# Side-chain choices in a minibinder for a Brevundimonas DUF2441 protein

A protein surface that mixes oily, polar and charged groups poses a chemical problem: a binder must cover the oily ones while compensating the others for any water it displaces. Here that surface belongs to a DUF2441 domain-containing protein from Brevundimonas, and the binder has 64 residues.

Target sequence: MRTYYHVDRGRSLRAGLALPLKDGLSVFGQAYWFKITANPPRLDDDATRREHSLETLRRERFGNLPGSRMTALFAAATLEEALLFAERIEPRPMVPVPIFEVTSSRAESRDSLWLDFVAPPDRTEAYHEAYWRGETTNHRPAVGPRRDPHFEVVLQLPVQVGAQVASWLP

Starting binder: MADEYTDEDWRAYMRWIAADEFQRLKRLRRRGRLTPELRESFRSFFDWLEESYGIDFSDYEELL

Backbone model:
């Protein structure tokens, strides 16, 4: 069972903690589920629209996969990658953000760059399919810098929290 | 033996989520973008928070 690195944005974890599902949802899932399952869904920002699309597509076409983002904790494969994720936090933190070692019996690496492209709905759906298929982006723009894959490790709860190994402050 | 994420830990996390939602509500209201559908969605969220987590966030009602 491999150790991964989680950036604790919510400052809600501590070393040695066992983190179970609550009402079938992860901490991340608690933040989105009420919005994406409302009737009609509350799709009032880009992040919620993205999560709604991803979960809808997962249920329709990828139901055989081991887990949802709504039941997951996100981590990086290395501490260096976790620090890079921390640099992307918006809004910028005003207090130190801890980084913990984490483990799960169910972990899958996926390229989150697929989720960052601005595109029409049909292309966005194709990108979200690539995310679920576990494909790696190969961004080759005619102009400007190449955007590299942004791998995230999707850990299904329950998750065991290990030691705090870093603290990030901008 | 296991130090589990307690009900108080969940409440602390959900307070952090609620604060973010409250700021989002304030921005929408300030910009005149708070549609009837959005008002109902925010009301449902904060009511659910109070019912599910015991979090009192009654200040949201002044913005709806």
């Amino acid at each position: 069972m491999r150790t991964y690195y989680h950036v604790d944005r919510g400052r809600s974890l501590r070393a040695g903690l066992a983190l179970p599902l609550k009402d079938g949802l992860s901490v991340f899932g608690q933040a989105y589920w009420f919005k994406i399952t409302a009737n009609p869904p509350r799709l009032d920002d880009d992040a919620t629209r993205r999560e709604h699309s991803l979960e809808t597509l997962r249920r329709e076409r990828f139901g055989n996969l081991p887990g949802s983002r709504m039941t997951a904790l996100f981590a990086a494969a290395t501490l260096e990658e976790a620090l890079l994720f921390a640099e992307r936090i918006e809004p910028r933190p005003m207090v130190p953000v801890p980084i913990f070692e984490v483990t799960s019996s169910r972990a899958e690496s996926r390229d989150s760059l697929w989720l960052d492209f601005v595109a029409p709905p049909d292309r966005t759906e194709a990108y979200h399919e690539a995310y679920w298929r576990g494909e790696t982006t190969n961004h080759r723009p005619a102009v400007g810098p190449r955007r590299d894959p942004h791998f995230e490790v999707v850990l299904q709860l329950p998750v065991q929290v290990g030691a705090q190994v870093a603290s990030w402050l901008p | 033996m296991a130090d589990e994420y307690t009900d108080e830990d969940w409440r602390a996390y959900m307070r952090w989520i609620a604060a973010d939602e409250f700021q989002r509500l304030k921005r929408l209201r300030r910009r005149g973008r708070l549609t009837p559908e959005l008002r109902e969605s925010f009301r449902s969220f904060f009511d659910w928070l109070e019912e599910s987590y015991g979090i009192d966030f009654s200040d949201y009602e002044e913005l709806l």

Every structure and binding outcome below is a prediction from modelled complexes, not a measurement. Each trial makes replacements in the best binder so far, called the reference, and is compared with it. The starting binder is the first reference and has no reliably modelled placement on the target.

## Trial 1

Problem: Would D3->K + D7->Q + W10->Q tighten or loosen the grip on the target?

Solution: Loosen it, by prediction. Near the binder's N-terminus, two acids and a large aromatic ring give way to a base and two amides. Neither version docks reliably, so contacts cannot explain the result. The reference stays.

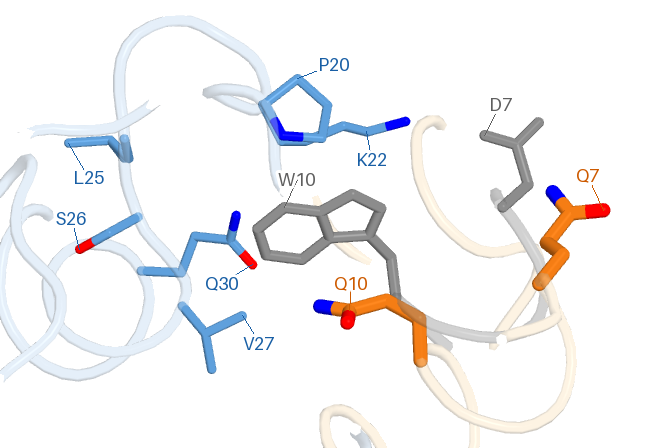
W10->Q and D7->Q near target P20, K22, L25, S26, V27 and Q30, with old side chains gray, new ones orange and target residues blue, as in all close-ups. These views use one predicted model apiece and draw its polar contacts as dashes; the text counts only contacts that most of the models share.

## Trial 2

Problem: Predict the outcome of E4->P + R24->Y on complex formation.

Solution: Complex formation is predicted to be disfavoured. Proline restricts the binder's N-terminal loop and tyrosine removes a positive charge from helix 1, but no dependable interface exists to interpret. Both are discarded.

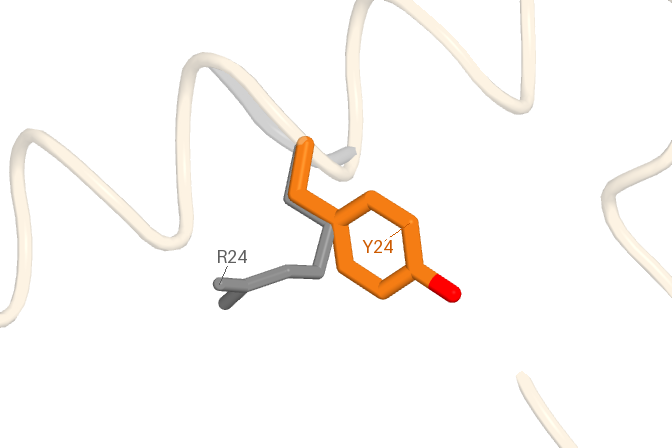
R24->Y, with the old binder laid onto the new pose and no target residue near enough to draw.

## Trial 3

Problem: Is binding better after E4->D + W10->D + I17->F, or not?

Solution: Not; it is predicted to be worse. The loop acid shortens, while helix 1 loses one aromatic ring and gains another. Placement remains uncertain, leaving the cause open and the reference unchanged.

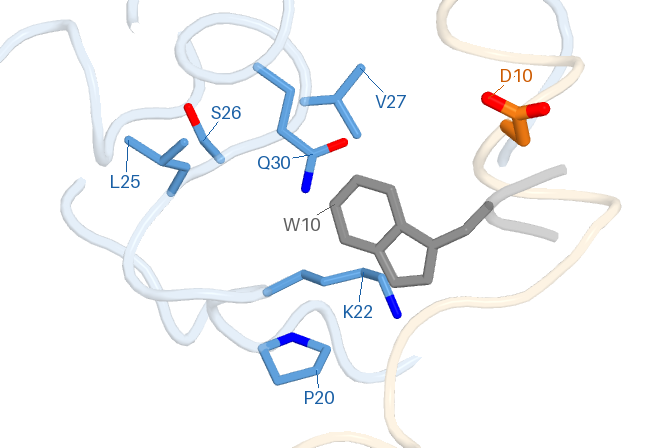
W10->D near target P20, K22, L25, S26, V27 and Q30.

## Trial 4

Problem: Categorise E4->V + I17->N + F42->D: affinity-enhancing, affinity-reducing or affinity-neutral.

Solution: Affinity-reducing, as computed. Each of the binder's first two helices trades a hydrophobic side chain for a polar one. That could cost packing, though there are no trustworthy contacts to check. None of the three is kept.

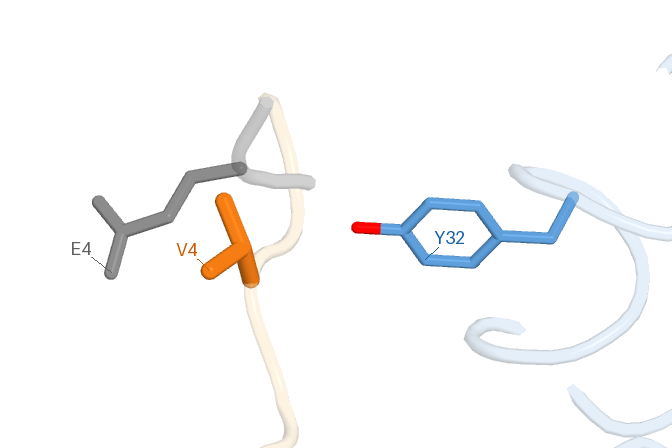
E4->V near target Y32, with the old binder laid onto the new pose.

## Trial 5

Problem: After R24->Y + L38->I, how well does this binder bind?

Solution: Less well than before, the prediction says. Tyrosine again replaces the helix 1 arginine, now with a beta-branched residue in helix 2. The binder still finds no definite position, so the loss is unexplained. The reference stands.

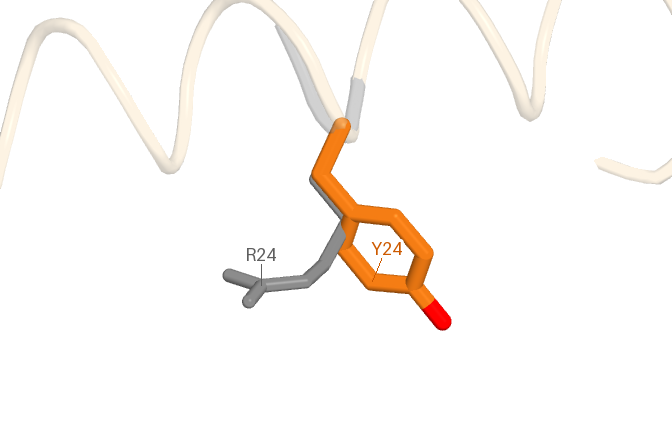
R24->Y, with the old binder laid onto the new pose and the target too distant to draw.

## Trial 6

Problem: Claim: the Y13->Q + Y53->F variant and the reference bind about equally. True or false?

Solution: False; the variant is predicted to bind better and becomes the reference. A well-defined complex now appears. Q13, in helix 1, hydrogen-bonds to target S12 and rests against it and target V27. F53, in helix 2, lies against target K22.

A slim amide may suit the small serine better than a bulky ring does, and phenylalanine can cover lysine's hydrocarbon stem without a hydroxyl to satisfy. Either replacement could be responsible.

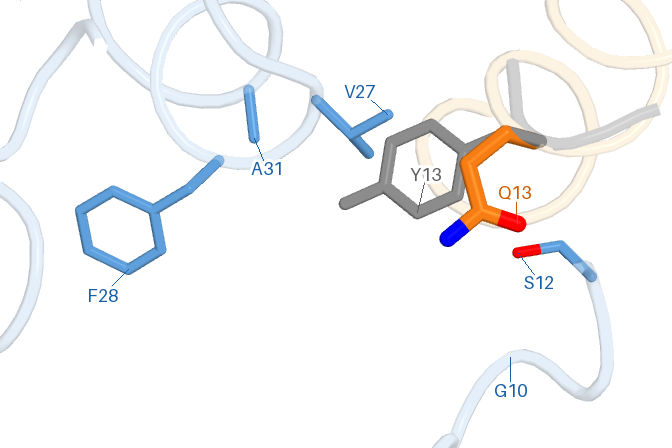
Y13->Q among target G10, S12, V27, F28 and A31.

## Trial 7

Problem: Would E4->R + E21->A tighten or loosen the grip?

Solution: The modelled grip loosens, and the reference stays. Binder E4 only grazes target R14, L17 and A18, but E21 in helix 1 forms salt bridges with target K35 and R42. Alanine cannot pair with these charges, a plausible reason why the variant no longer docks reliably. The new arginine may also contribute.

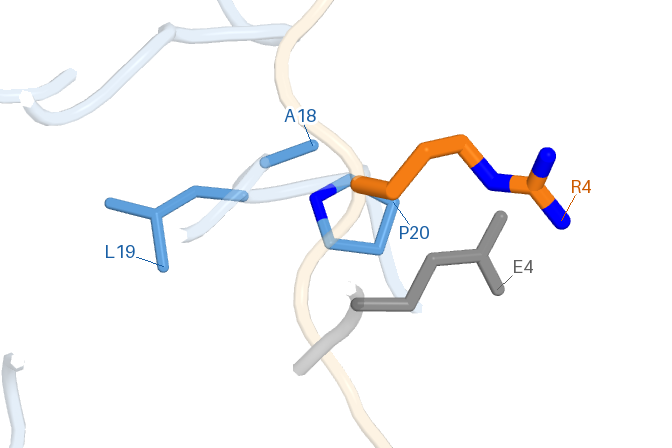
E4->R near target A18, L19 and P20, with the variant laid onto the earlier design's pose.

## Trial 8

Problem: Predict the outcome of D3->T + Y5->W on complex formation.

Solution: It is predicted to be disfavoured, so both are dropped. In the reference's loop, D3 pairs with target R14 and makes backbone hydrogen bonds to target G16 and A18. Binder Y5 covers target L17, L19 and P20 and also bonds to that A18 backbone.

The variant has no settled placement. Threonine forfeits the charge pair, and tryptophan may be too bulky beside the target's strand.

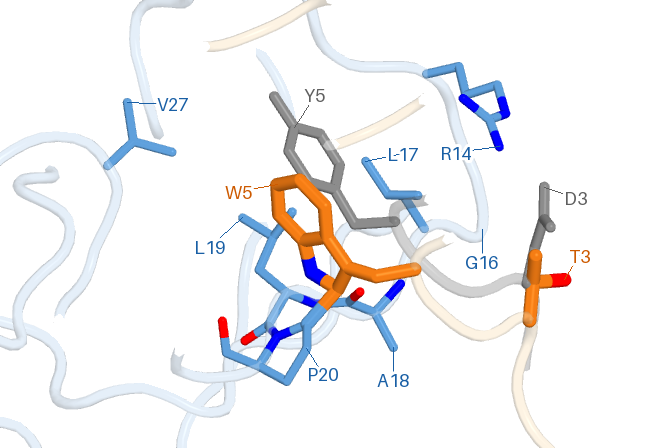
Y5->W and D3->T beside target R14, G16, L17, A18, L19, P20 and V27.

## Trial 9

Problem: Is binding better after Y5->M + E21->D + W48->F, or not?

Solution: Better, yes, in the prediction, and all three are carried forward. M5 keeps the packing on target L17, L19 and P20, though not the backbone bond. The shorter D21 still reaches target K35 and R42, and F48 in helix 2 meets target F34 as tryptophan did.

Binder D9, W10 and A12 gain contact with target L17, P20 and S12, respectively. Smaller side chains may let the binder sit closer, but no replacement is isolated.

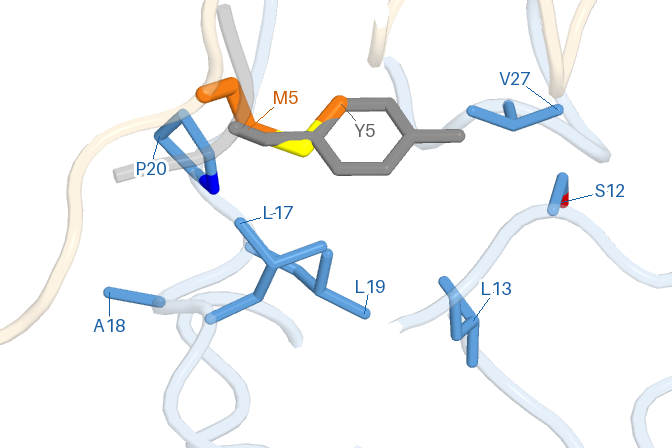
Y5->M among target S12, L13, L17, A18, L19, P20 and V27.

## Trial 10

Problem: Categorise R24->H + L28->K: affinity-enhancing, affinity-reducing or affinity-neutral.

Solution: Predicted affinity-enhancing; this is the new reference. In helix 1, R24 forms a salt bridge with target D45 but sits near the like charges of target K35 and R42. H24, probably neutral, merely brushes target D45. K28 keeps leucine's contact with target D44 and adds a hydrogen bond to its backbone.

Together they seem to move positive charge away from the target's bases while keeping it beside an acidic loop.

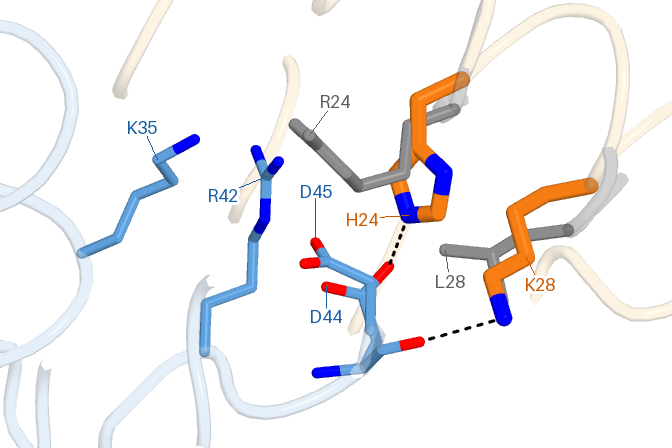
R24->H and L28->K facing target K35, R42, D44 and D45.

## Trial 11

Problem: After E4->V + D47->E, how well does this binder bind?

Solution: Probably better than before, as modelled, and both are kept. Where E4 skims target R14 and L17, V4 puts a nonpolar side chain against the ring of target P20. Binder M5 regains the backbone bond to target A18, while binder W10, Q13 and W16 lose contact with target P20, L13 and R9, respectively.

Position 47 in helix 2 has no lasting target contact either way, making valine the likelier contributor. Its loss in trial 4 comes with different companions and an undocked reference.

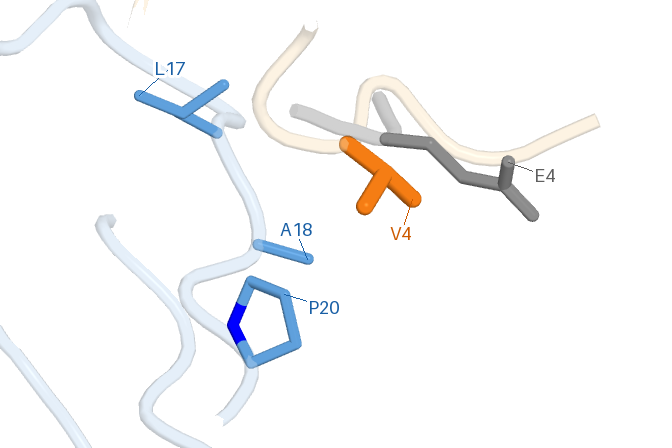
E4->V beside target L17, A18 and P20.

## Trial 12

Problem: Claim: the K28->Q + S41->N + F48->Y variant and the reference bind about equally. True or false?

Solution: False; the variant is predicted to bind worse and is discarded. Q28 loses lysine's hold on target D44. In helix 2, N41 keeps serine's contact with target R42 and hydrogen-bonds to target D44, while Y48 stays on target F34 and bonds to target Q30.

Binder S44 gains a hydrogen bond to target R42, but binder D21, L38 and F42 all lose that arginine. The new bonds apparently fail to repay the lost salt bridge and packing.

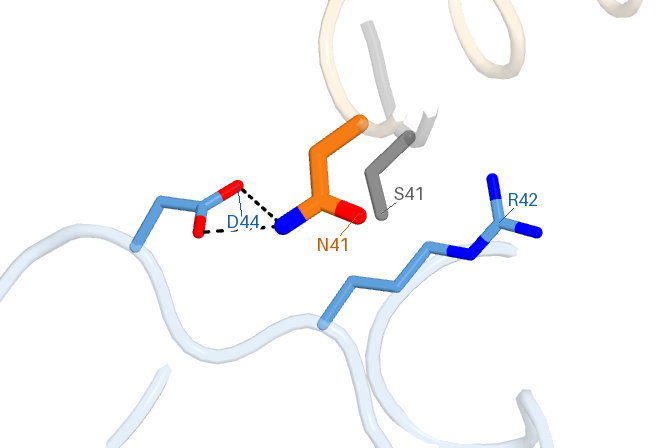
S41->N beside target R42 and D44.

## Trial 13

Problem: Would Q13->E + D21->E + K28->L tighten or loosen the grip?

Solution: Loosen it, the model suggests, so the reference holds. E13 keeps glutamine's packing and adds a hydrogen bond to target S12, and E21 preserves the salt bridges. L28, however, hardly reaches target D44 and cannot bond to its backbone.

Binder H24 picks up a hydrogen bond to that aspartate, while binder F45 loses target K35. The missing lysine is a reasonable suspect, though not the only one.

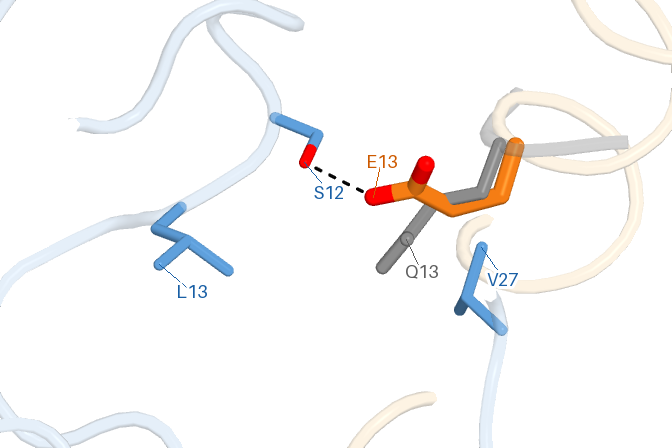
Q13->E near target S12, L13 and V27.

## Trial 14

Problem: Predict the outcome of W16->L + I55->V + D59->E on complex formation.

Solution: Complex formation is predicted to be favoured, and all three join the reference. In helix 1, W16 scarcely meets target G10, whereas L16 settles against it. Binder W10 also gains contact with target S26.

Glycine leaves its backbone exposed, and leucine may fit there more snugly than a broad ring. Binder positions 55 (loop) and 59 (helix 3) make no persistent target contact, although indirect effects remain possible.

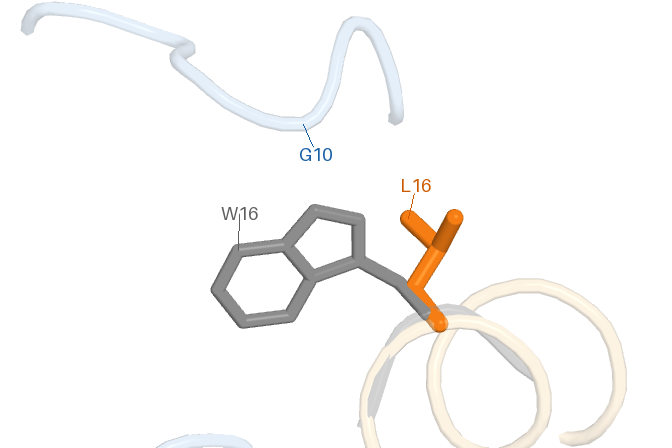
W16->L beside target G10.

## Trial 15

Problem: Is binding better after K28->L + F48->W, or not?

Solution: Not; predicted binding is worse, and neither is kept. W48 meets target F34 just as phenylalanine does. L28 touches target D44 without the backbone hydrogen bond, and binder H24 again bonds to that aspartate.

Every variant that gives up K28 fares worse, suggesting that a positive hydrogen-bond donor suits this spot. Each also carries other replacements, so the inference is tentative.

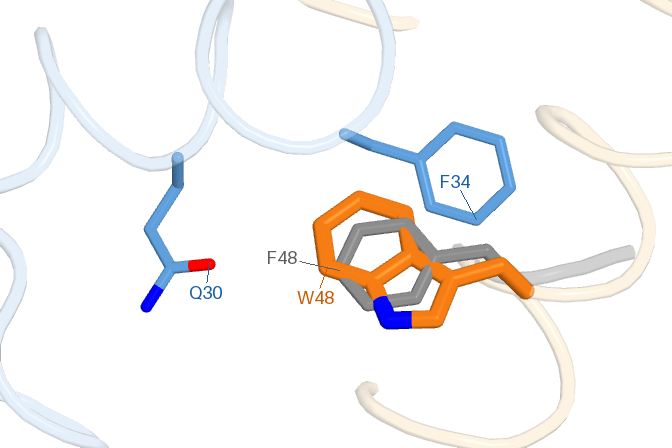
F48->W near target Q30 and F34.

## Trial 16

Problem: Categorise E37->K + S44->T + F53->V: affinity-enhancing, affinity-reducing or affinity-neutral.

Solution: Strongly affinity-reducing, by prediction; the reference stays. All three lie in helix 2, where E37 grazes target P40, S44 touches target F34, and F53 spans target K22 and Q30.

The variant cannot be placed with confidence. Valine probably lacks the ring's reach, threonine may crowd its neighbour, and the charge reversal may be unwelcome near the target's basic residues.

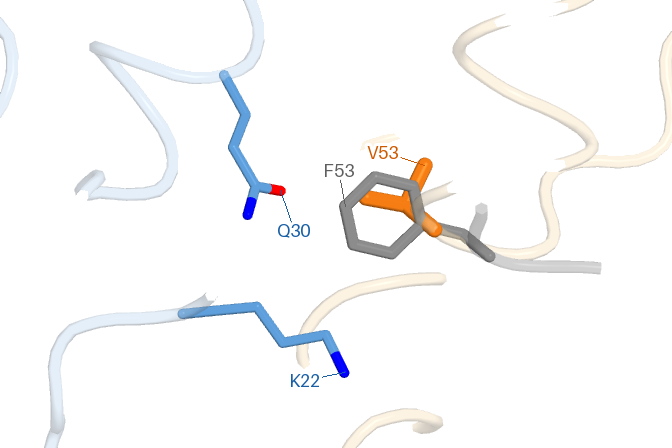
F53->V near target K22 and Q30.

## Trial 17

Problem: After V4->E + W10->F + D21->E, how well does this binder bind?

Solution: It is expected to bind far less well, with no reliable docking, and is discarded. The reference's V4 covers target P20, and its W10 lies across target K22, S26 and V27. Glutamate and the smaller ring may leave these surfaces poorly covered. Binder E21 makes the same salt bridges as D21 in earlier complexes, so it is a less obvious cause.

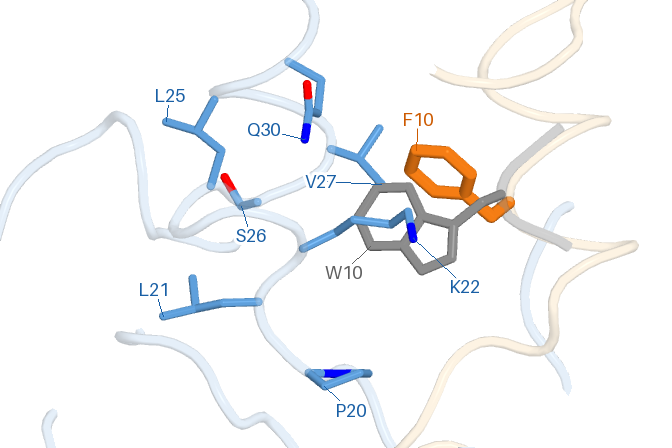
W10->F near target P20, L21, K22, L25, S26, V27 and Q30, with the variant laid onto the earlier design's pose.

## Trial 18

Problem: Claim: the E37->K + F45->L variant and the reference bind about equally. True or false?

Solution: False; the variant is predicted to bind far worse, and the reference stays. F45 in helix 2 lies against target F34 and K35, and leucine offers no flat aromatic face for them. The defined placement disappears. Since E37->K also features in the large loss of trial 16, the ring alone cannot be blamed.

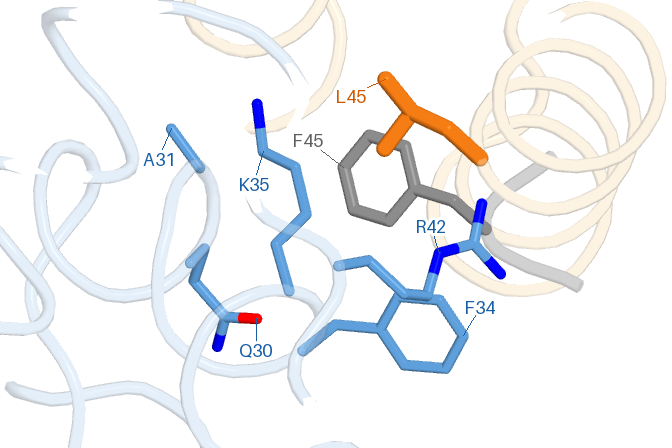
F45->L among target Q30, A31, F34, K35 and R42.

## What this target wants from a binder

The best design overall comes from trial 14 and combines the replacements of trials 6, 9, 10, 11 and 14. Its modelled interface is well defined, and its predicted binding is far better than the starting binder's.

Final binder: MADVMTDEDWRAQMRLIAADDFQHLKRKRRRGRLTPELRESFRSFFEFLEESFGVDFSEYEELL

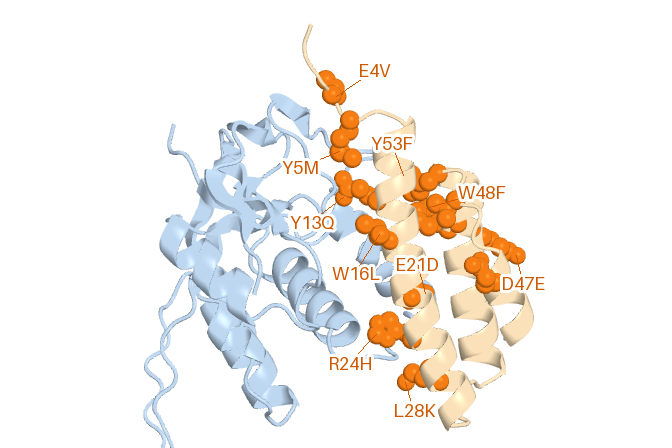
The final complex, with the target pale blue, the binder pale orange and side chains that differ from the start as orange spheres.

Along the target's strand, the predictions favour a binder loop that hydrogen-bonds to the backbone of target A18. Moderate-sized nonpolar side chains, binder V4 and M5, cover target L17, L19 and P20, while binder D3 and D9 pair with target R14.

In helix 1, they favour a large ring at position 10 over target K22, S26 and V27, a neutral amide at 13 beside target S12, and leucine at 16 against target G10. Binder M14 and I17 add hydrophobic contact with the target's helix. An acid at 21 pairs with target K35 and R42, and lysine at 28 reaches target D44.

In helix 2, they favour phenylalanines at 45 and 48 against target F34 and at 53 against target K22 and Q30. Binder L38, S41 and F42 pack around target R42.

With the caution that every trial changes several residues at once, the predictions argue against removing the acids at binder positions 3 and 21, placing positive charge at 24 or 37, giving up K28, or shrinking the rings at 10, 45 and 53. They also discourage tryptophan at 5, 16 and 48, and new hydrogen bonds that come at the expense of the contacts around target R42.